The target is an ABM domain-containing protein.

Target sequence: MSKINQTVNGGSVFRVDKFVVPAGAREEILAKVRTTHELLRLQHGFVQDFLLEQFSGPGEFNLVTIVEWESQAAVDNVVPIVKAAHERIAFNPQETIARLGVRADIANYQRVPGL

Starting minibinder sequence: NNSSSGAESAARAAILSFILFQIYHIAENDPELAEDAREVLDLLARLRLSARTNRRIADRLEEEGLFEPIAEAARAGDMPRVFELLRPFLERLQ

Modelled complex:
């Protein structure tokens, strides 16, 4: 399979999580997102975040979260921290997503050079 | 003069961020302790929390001899004790 750009260009890395959240799951998902993002905001390399809920348009994702990190190293360092924090409170994101019928599309992005 | 190395300071900051996460969790999920947790979070919000300020707070707690008692209480799950120690400290920083 051909690869789209596999090289981080040295600038910010954007972790983008897109969700399809059933109406009955909204409160629980937002509470978990809020708590996790409070932790992220304290980590080295955090730049900013956006917690966005769809209010119009035909797009399928009704909740999108974006976190800008200053580097890939910052992203790599935060993963085990978040995992440990979730384990401390007995929160399993994959199990919760499956139980609540949430669908997720998660990837890292970088700025398109020149734009 | 009890200066810490960069590695010790970073380790304390990581531990503190974990404790703050526990406080956020309590505010959302523990009806018995939620009010106390929210009071501490209000004081923290006034400090414009970031990675830098989190590290400064952890270092200041160490300088005042409060870091290890708070960390020990948190490890033991004694969150009322964490609030008891942390609240007056945060009030002094306002």
């Amino acid at each position: 399979m051909s690869k789209i750009n596999q090289t981080v260009n040295g600038g910010s890395v954007f972790r983008v999580d897109k969700f399809v959240v059933p109406a009955g799951a909204r409160e629980e998902i937002l509470a978990k997102v809020r708590t996790t993002h409070e932790l992220l905001r304290l980590q080295h390399g955090f730049v900013q975040d956006f917690l966005l809920e769809q209010f119009s348009g035909p797009g399928e994702f009704n909740l999108v979260t974006i976190v800008e990190w200053e580097s890939q190293a910052a992203v790599d360092n935060v993963v085990p921290i978040v995992k440990a924090a979730h384990e401390r409170i007995a929160f399993n994101p994959q199990e919760t997503i499956a139980r609540l019928g949430v669908r997720a599309d998660i990837a890292n992005y970088q700025r398109v050079p020149g734009l | 003069n009890n200066s810490s190395s960069g590695a010790e300071s970073a380790a304390r900051a990581a531990i503190l961020s974990f404790i703050l996460f526990q406080i956020y969790h309590i505010a959302e999920n523990d009806p018995e302790l939620a009010e106390d947790a929210r009071e501490v979070l209000d004081l923290l919000a006034r400090l414009r929390l970031s990675a830098r300020t989190n590290r400064r707070i952890a270092d200041r707690l160490e300088e005042e001899g409060l870091f290890e008692p708070i960390a020990e209480a948190a490890r033991a799950g004694d969150m009322p004790r964490v609030f008891e120690l942390l609240r007056p400290f945060l009030e002094r920083l306002q």

All structures and binding effects described here are predicted by computation, and none has been measured in a laboratory.

## Candidate 1: S17Y/A51D

With S17Y/A51D, the design is expected to be a much weaker binder than the start, which remains the running best. In the starting binder, Ser17 in helix 1 rests against target Leu42 and hydrogen-bonds to target Gln43, while Ala51 in helix 3 also touches Gln43. The candidate has no reliable placement on the target. Larger side chains may crowd this patch, but the effects of the two edits cannot be separated.

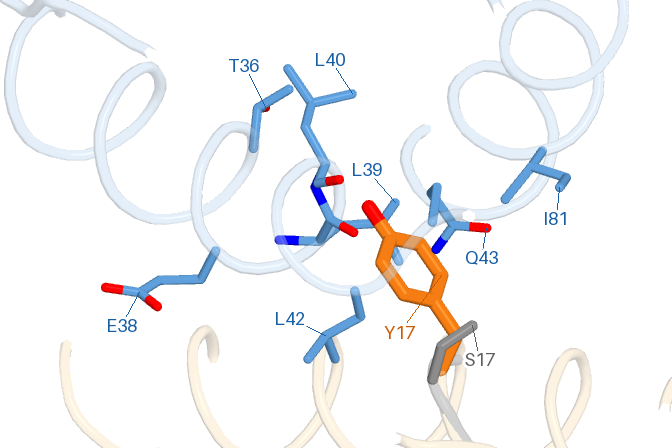
S17Y overlaid on the earlier pose near target Leu39, Leu42 and Gln43, with the old side chain gray, the new one orange and target residues blue. In every panel, a dashed line is a polar contact in that particular model; a bond that most other predictions lack is treated as absent in the text.

## Candidate 2: L20K

L20K is expected to give a far weaker binder than the running best and is set aside. Binder Leu20, in helix 1, makes a hydrophobic contact with target Leu42, and with lysine there the prediction finds no convincing complex. A likely reason is that covering a leucine with a charged side chain costs hydration and offers no opposite charge in return.

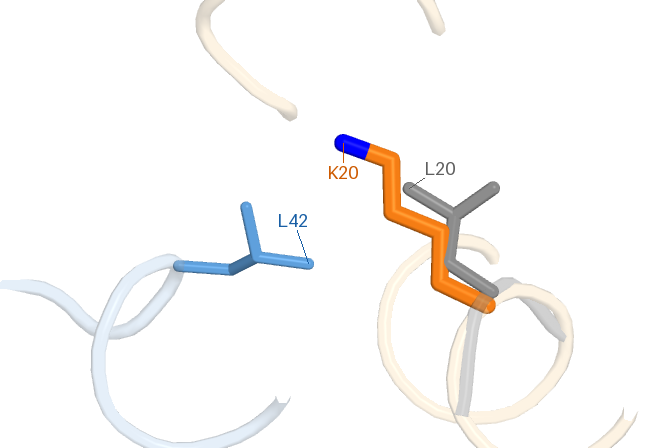
L20K overlaid on the earlier pose beside target Leu42.

## Candidate 3: A51K

The A51K candidate is expected to be a much weaker binder, so alanine stays. Binder Ala51 sits against Gln43 in a target loop, whereas the lysine variant cannot be placed with confidence. This single edit shows that the position is sensitive in its own right, perhaps to length, to charge or to both.

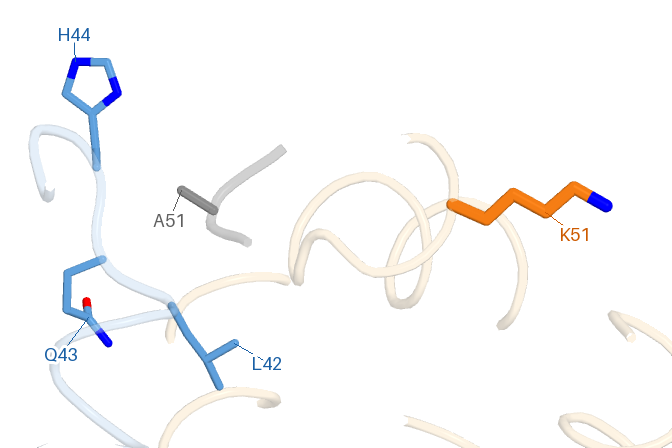
A51K superimposed on the earlier pose with target Leu42, Gln43 and His44.

## Candidate 4: H25Q

After H25Q, a far weaker binder is expected, and the start is still the running best. Binder His25, in helix 1, lies against target Ile89, and no dependable binding geometry emerges with glutamine. The flat histidine ring may cover this nonpolar side chain better than a flexible amide can.

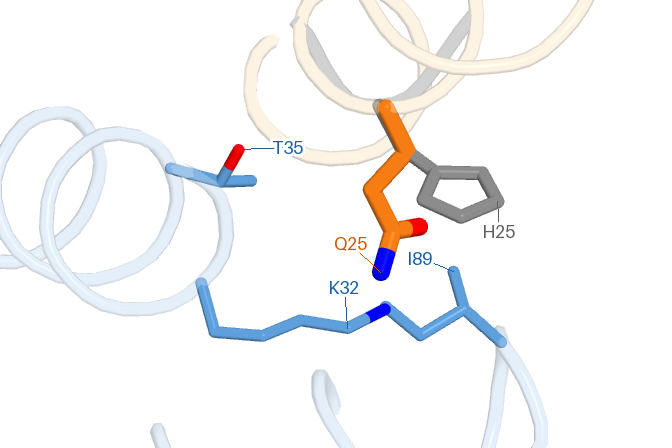
H25Q overlaid on the earlier pose near target Lys32, Thr35 and Ile89.

## Candidate 5: Y24H/L49M

Y24H/L49M is expected to be a much stronger binder, and both edits pass into the new running best. In binder helix 1, Tyr24 touches and hydrogen-bonds to target Glu38; His24 keeps the contact without the bond. In a binder loop, Met49 takes over the contact that Leu49 makes with target Leu42.

These contacts do not explain the gain, and this comparison cannot assign it to either edit. Notice that a design can lose a hydrogen bond and still improve in the prediction.

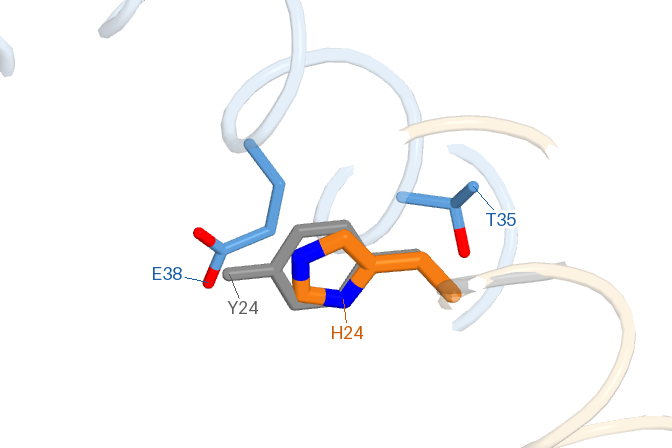
Y24H beside target Thr35 and Glu38.

## Candidate 6: H25E

Adding H25E is expected to make a much weaker binder, and the edit is dropped. Where binder His25 leans on target Ile89, Glu25 holds no consistent contact. The binder also shifts, losing the hydrogen bond from its Ala74 backbone to target Arg88. As with glutamine, the ring is gone, and a carboxylate is probably a poor partner for isoleucine.

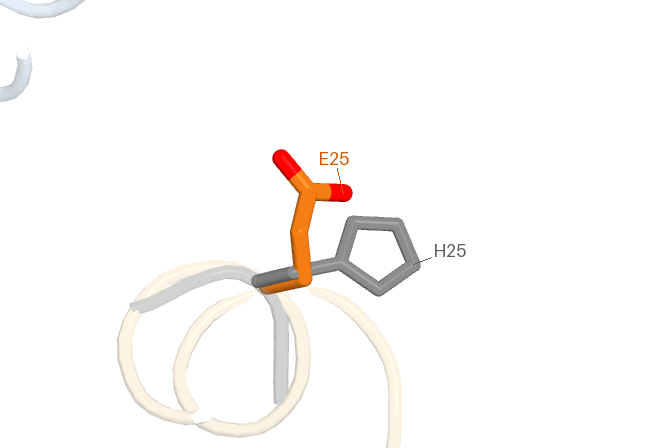
H25E with the old binder overlaid on the new pose, and no target residue near enough to draw.

## Candidate 7: F21L/A51L

The pair F21L/A51L is expected to yield a far weaker binder, leaving the running best unchanged. Binder Phe21 reaches from helix 1 to target Thr35, Leu39, Ala85 and Ile89, bridging two helical stretches. The candidate has no trustworthy pose. Leucine may fill that space less fully than the ring does, although a bulkier residue 51 beside target Gln43 could also be responsible.

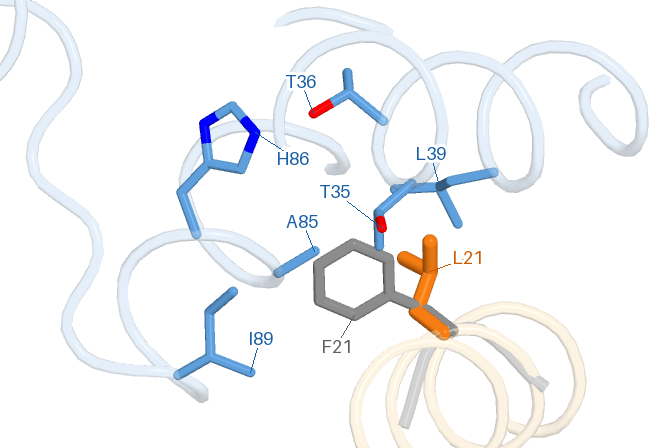
F21L overlaid on the earlier pose among target Thr35, Leu39, Ala85 and Ile89.

## Candidate 8: H24Y

H24Y, which restores tyrosine while keeping Met49, is expected to be a much weaker binder than the running best. Binder His24 rests on target Glu38, but with tyrosine back the complex is no longer predicted with confidence, so histidine stays.

This reversal shows that L49M alone does not deliver the gain of candidate 5. The smaller ring may fit better beside Glu38. Whether methionine adds anything remains unknown.

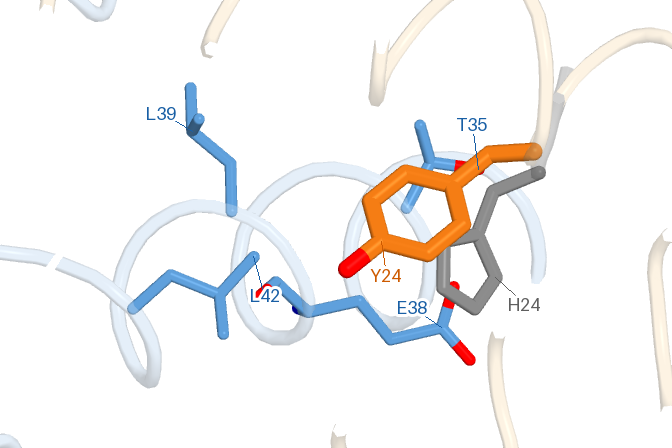
H24Y with target Thr35, Glu38, Leu39 and Leu42.

## Candidate 9: L20I

With L20I, the design is expected to be a stronger binder, and it becomes the running best. Binder Ile20 meets target Leu42 just as Leu20 does, so no new partner accounts for the improvement. Unlike lysine, isoleucine keeps the contact hydrophobic, and its branch nearer the backbone may give a closer fit.

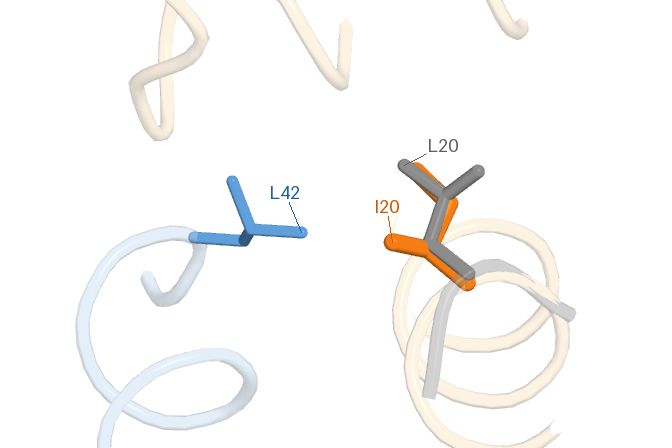
L20I beside target Leu42.

## Candidate 10: S17A/F21G

S17A/F21G is expected to be a far weaker binder and is not kept. Alanine lacks the hydroxyl of binder Ser17, which hydrogen-bonds to target Gln43, and glycine removes the whole ring lying between target Leu39 and Ala85. No clear bound arrangement remains. Either loss could matter, and glycine may also loosen helix 1.

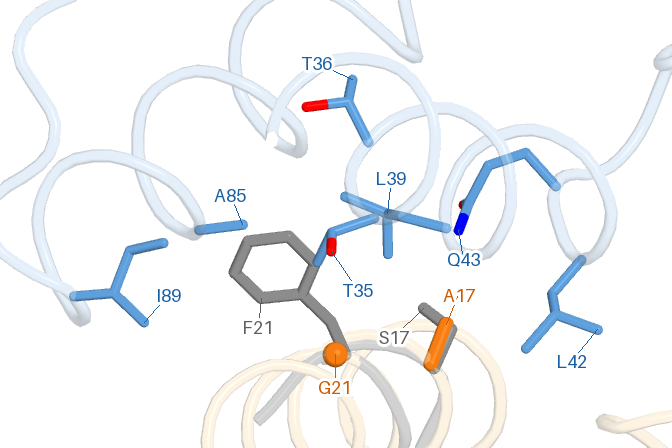
S17A/F21G overlaid on the earlier pose near target Leu39, Leu42, Gln43, Ala85 and Ile89.

## Candidate 11: F18N/R75Y

F18N/R75Y is expected to bind about as well as the running best, and neither edit is carried forward. Binder Phe18, in helix 1, touches target Ala84, Ala85 and Arg88, while Asn18 reaches only Ala85. In binder helix 4, the backbone hydrogen bond from Arg75 to target Arg88 gives way to a glancing contact from Tyr75. Meanwhile, binder Ala14 gains a contact with target Ile81, which may offset these losses.

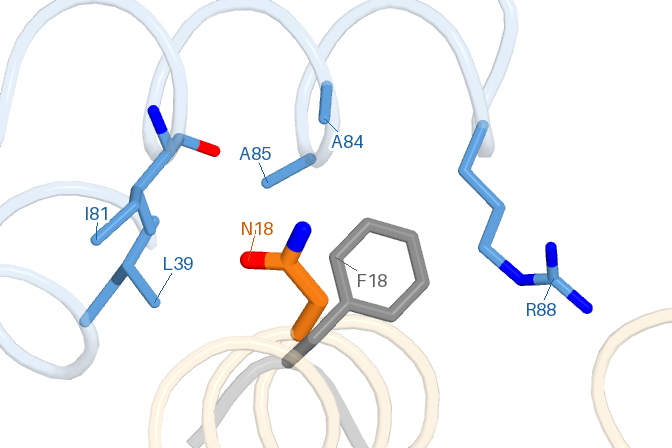
F18N near target Ile81, Ala84, Ala85 and Arg88.

## Candidate 12: F21V/A51I

From F21V/A51I, a much weaker binder is expected, so the running best holds. Valine is probably too short to span target Thr35, Leu39, Ala85 and Ile89 as binder Phe21 does, and isoleucine adds bulk where binder Ala51 meets target Gln43. The placement is too uncertain to show new contacts. As in candidate 7, either edit could be the cause.

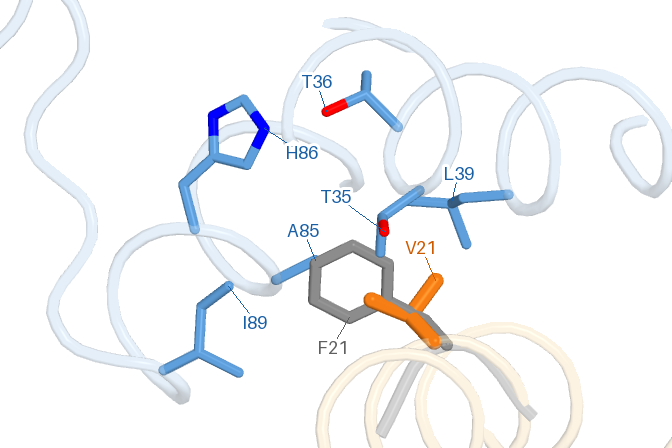
F21V superimposed on the earlier pose among target Thr35, Leu39, Ala85 and Ile89.

## Candidate 13: F18I

F18I is expected to make a stronger binder and joins the running best. Compared with phenylalanine, binder Ile18 keeps target Ala85 and Arg88 but exchanges Ala84 for Ile81. Binder Ala14 also reaches Ile81, and binder Gln22 gains a hydrogen bond to Arg88, while the backbones of binder Ala74 and Arg75 lose theirs to that arginine.

A compact residue 18 may let helix 1 settle toward Ile81, since the Ala14 contact also appears in the Asn18 candidate. Isoleucine supplies a nonpolar surface as well, which could be its advantage.

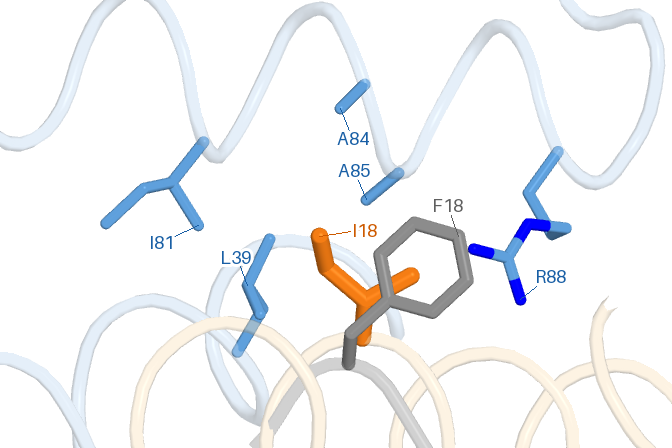
F18I among target Ile81, Ala84, Ala85 and Arg88.

## Candidate 14: S50N

S50N is expected to be neither a stronger nor a weaker binder, and serine is retained. At this binder loop position, both serine and asparagine only brush target Arg41 and Leu42. Exchanging small polar residues at the rim of the interface plausibly changes little.

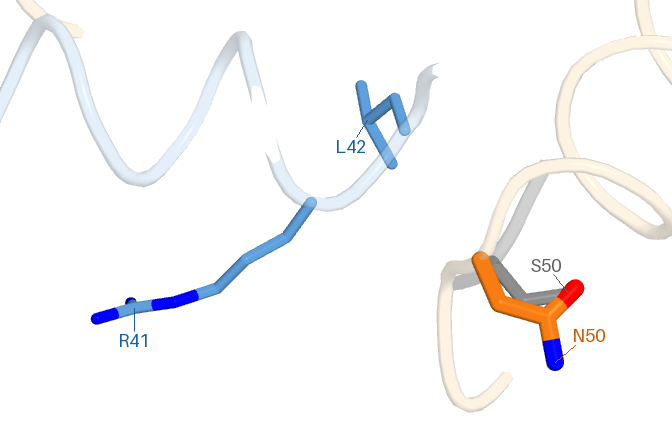
S50N beside target Arg41 and Leu42.

## Candidate 15: I18Y/N54Y

The candidate carrying I18Y/N54Y is expected to be a far weaker binder and is discarded. In the running best, Ile18 fits against target Ile81, Ala85 and Arg88, and Asn54 in helix 3 touches target Leu42. With both tyrosines, no credible complex is found. Crowding is a possible cause, but position 18 accommodates phenylalanine in earlier designs, so the trouble may lie in the added hydroxyl or at position 54.

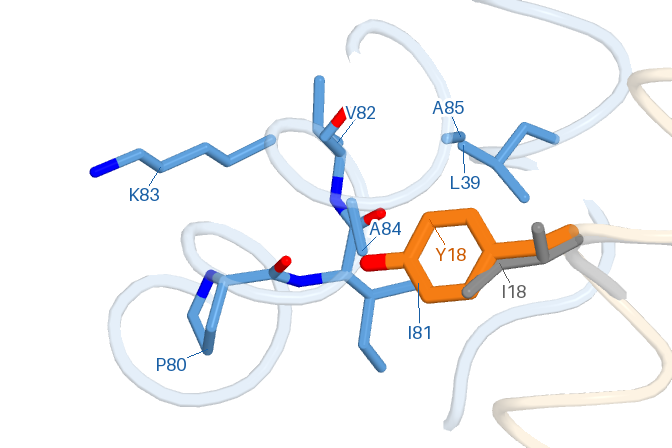
I18Y overlaid on the earlier pose near target Leu39, Ile81, Ala84 and Ala85.

## Candidate 16: A51P

With A51P, expected binding is essentially unchanged, and the running best keeps alanine. Binder Pro51 preserves the contact with target Gln43 and adds Arg41 and Leu42, without a clear benefit. Proline is compact and uncharged, which may explain why it is tolerated where lysine is not.

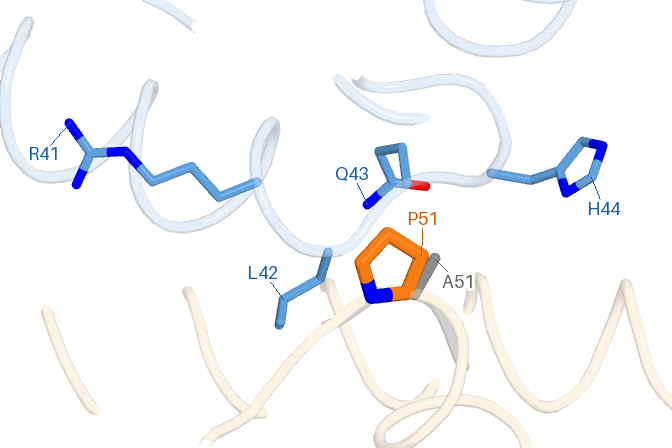
A51P with target Arg41, Leu42, Gln43 and His44.

## Candidate 17: F21N

F21N is expected to be a much weaker binder, so phenylalanine stays. In the running best, Phe21 nestles among target Thr35, Leu39, Ala85, His86 and Ile89, whereas the asparagine variant has no well-defined pose. Here position 21 changes alone, giving direct evidence of its importance. A small polar amide probably cannot replace a broad ring on this largely nonpolar surface.

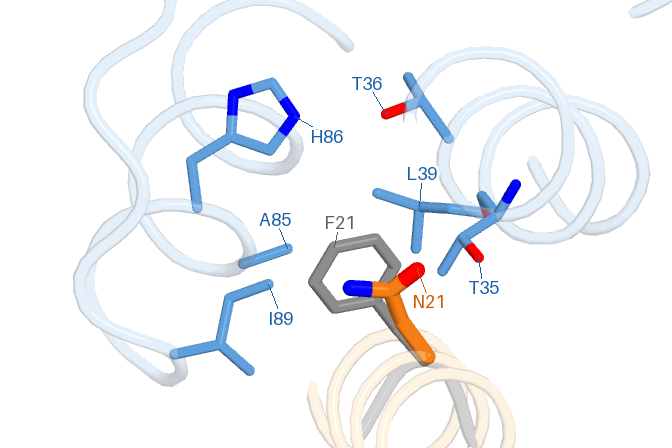
F21N overlaid on the earlier pose among target Thr35, Leu39, Ala85, His86 and Ile89.

## Candidate 18: E28L

E28L is expected to give a binder of similar strength and is not adopted. Binder Glu28, in helix 1, forms a salt bridge with target Arg34, while Leu28 merely grazes target Ala31 and Thr35. The bridge seems to contribute little, perhaps because water competes for both charges.

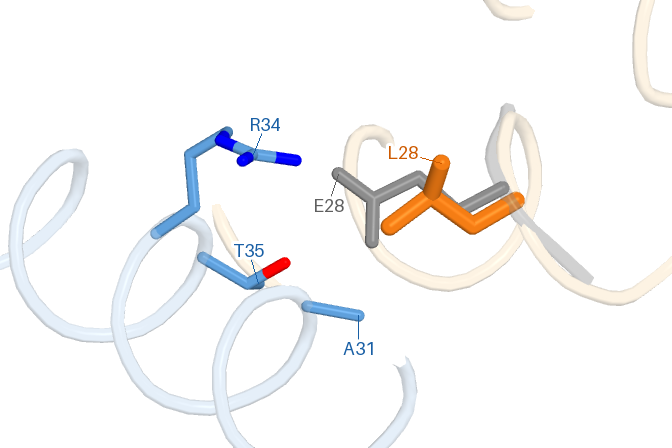
E28L near target Ala31, Arg34 and Thr35.

## What the target wants from a binder

The overall best is candidate 13, which carries F18I/L20I/Y24H/L49M and is expected to be a much stronger binder than the start.

Final sequence: NNSSSGAESAARAAILSIIIFQIHHIAENDPELAEDAREVLDLLARLRMSARTNRRIADRLEEEGLFEPIAEAARAGDMPRVFELLRPFLERLQ

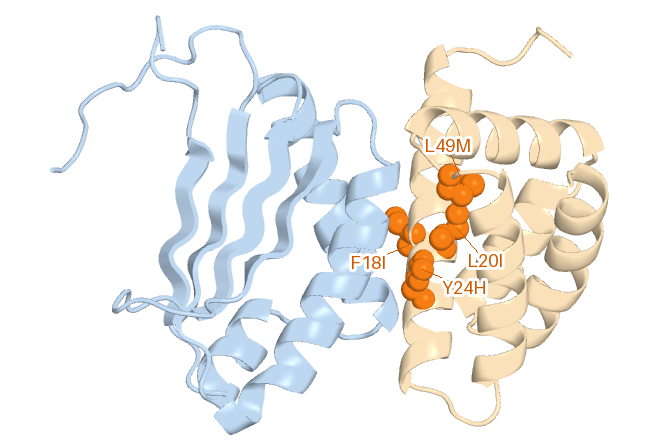
The final complex, with the target pale blue, the binder pale orange and the side chains that differ from the start as orange spheres.

The predictions favor a largely hydrophobic interface carried by binder helix 1. At its center, position 21 does best with the large nonpolar ring of phenylalanine, bridging the target's Thr35 and Leu39 to its Ala85, His86 and Ile89. Branched aliphatic side chains suit the positions nearby, with isoleucine preferred at 18, toward target Ile81, and at 20, against target Leu42. Of the residues tried, histidine is favored at both 24, beside target Glu38, and 25, over target Ile89.

Around this core, the best model has binder Ser17 and Gln22 hydrogen-bonding to target Gln43 and Arg88, respectively, and binder Met49 and Asn54 touching target Leu42, although none is tested alone. Position 51 appears to need something compact, such as alanine or proline. Positions 28 and 50 tolerate the edits tried.

The predictions argue against lysine at 20 or 51, a small polar residue at 21, tyrosine at 24, and glutamine or glutamate at 25. On this surface, they appear to reward close side-chain fit more than the preservation of every hydrogen bond or salt bridge.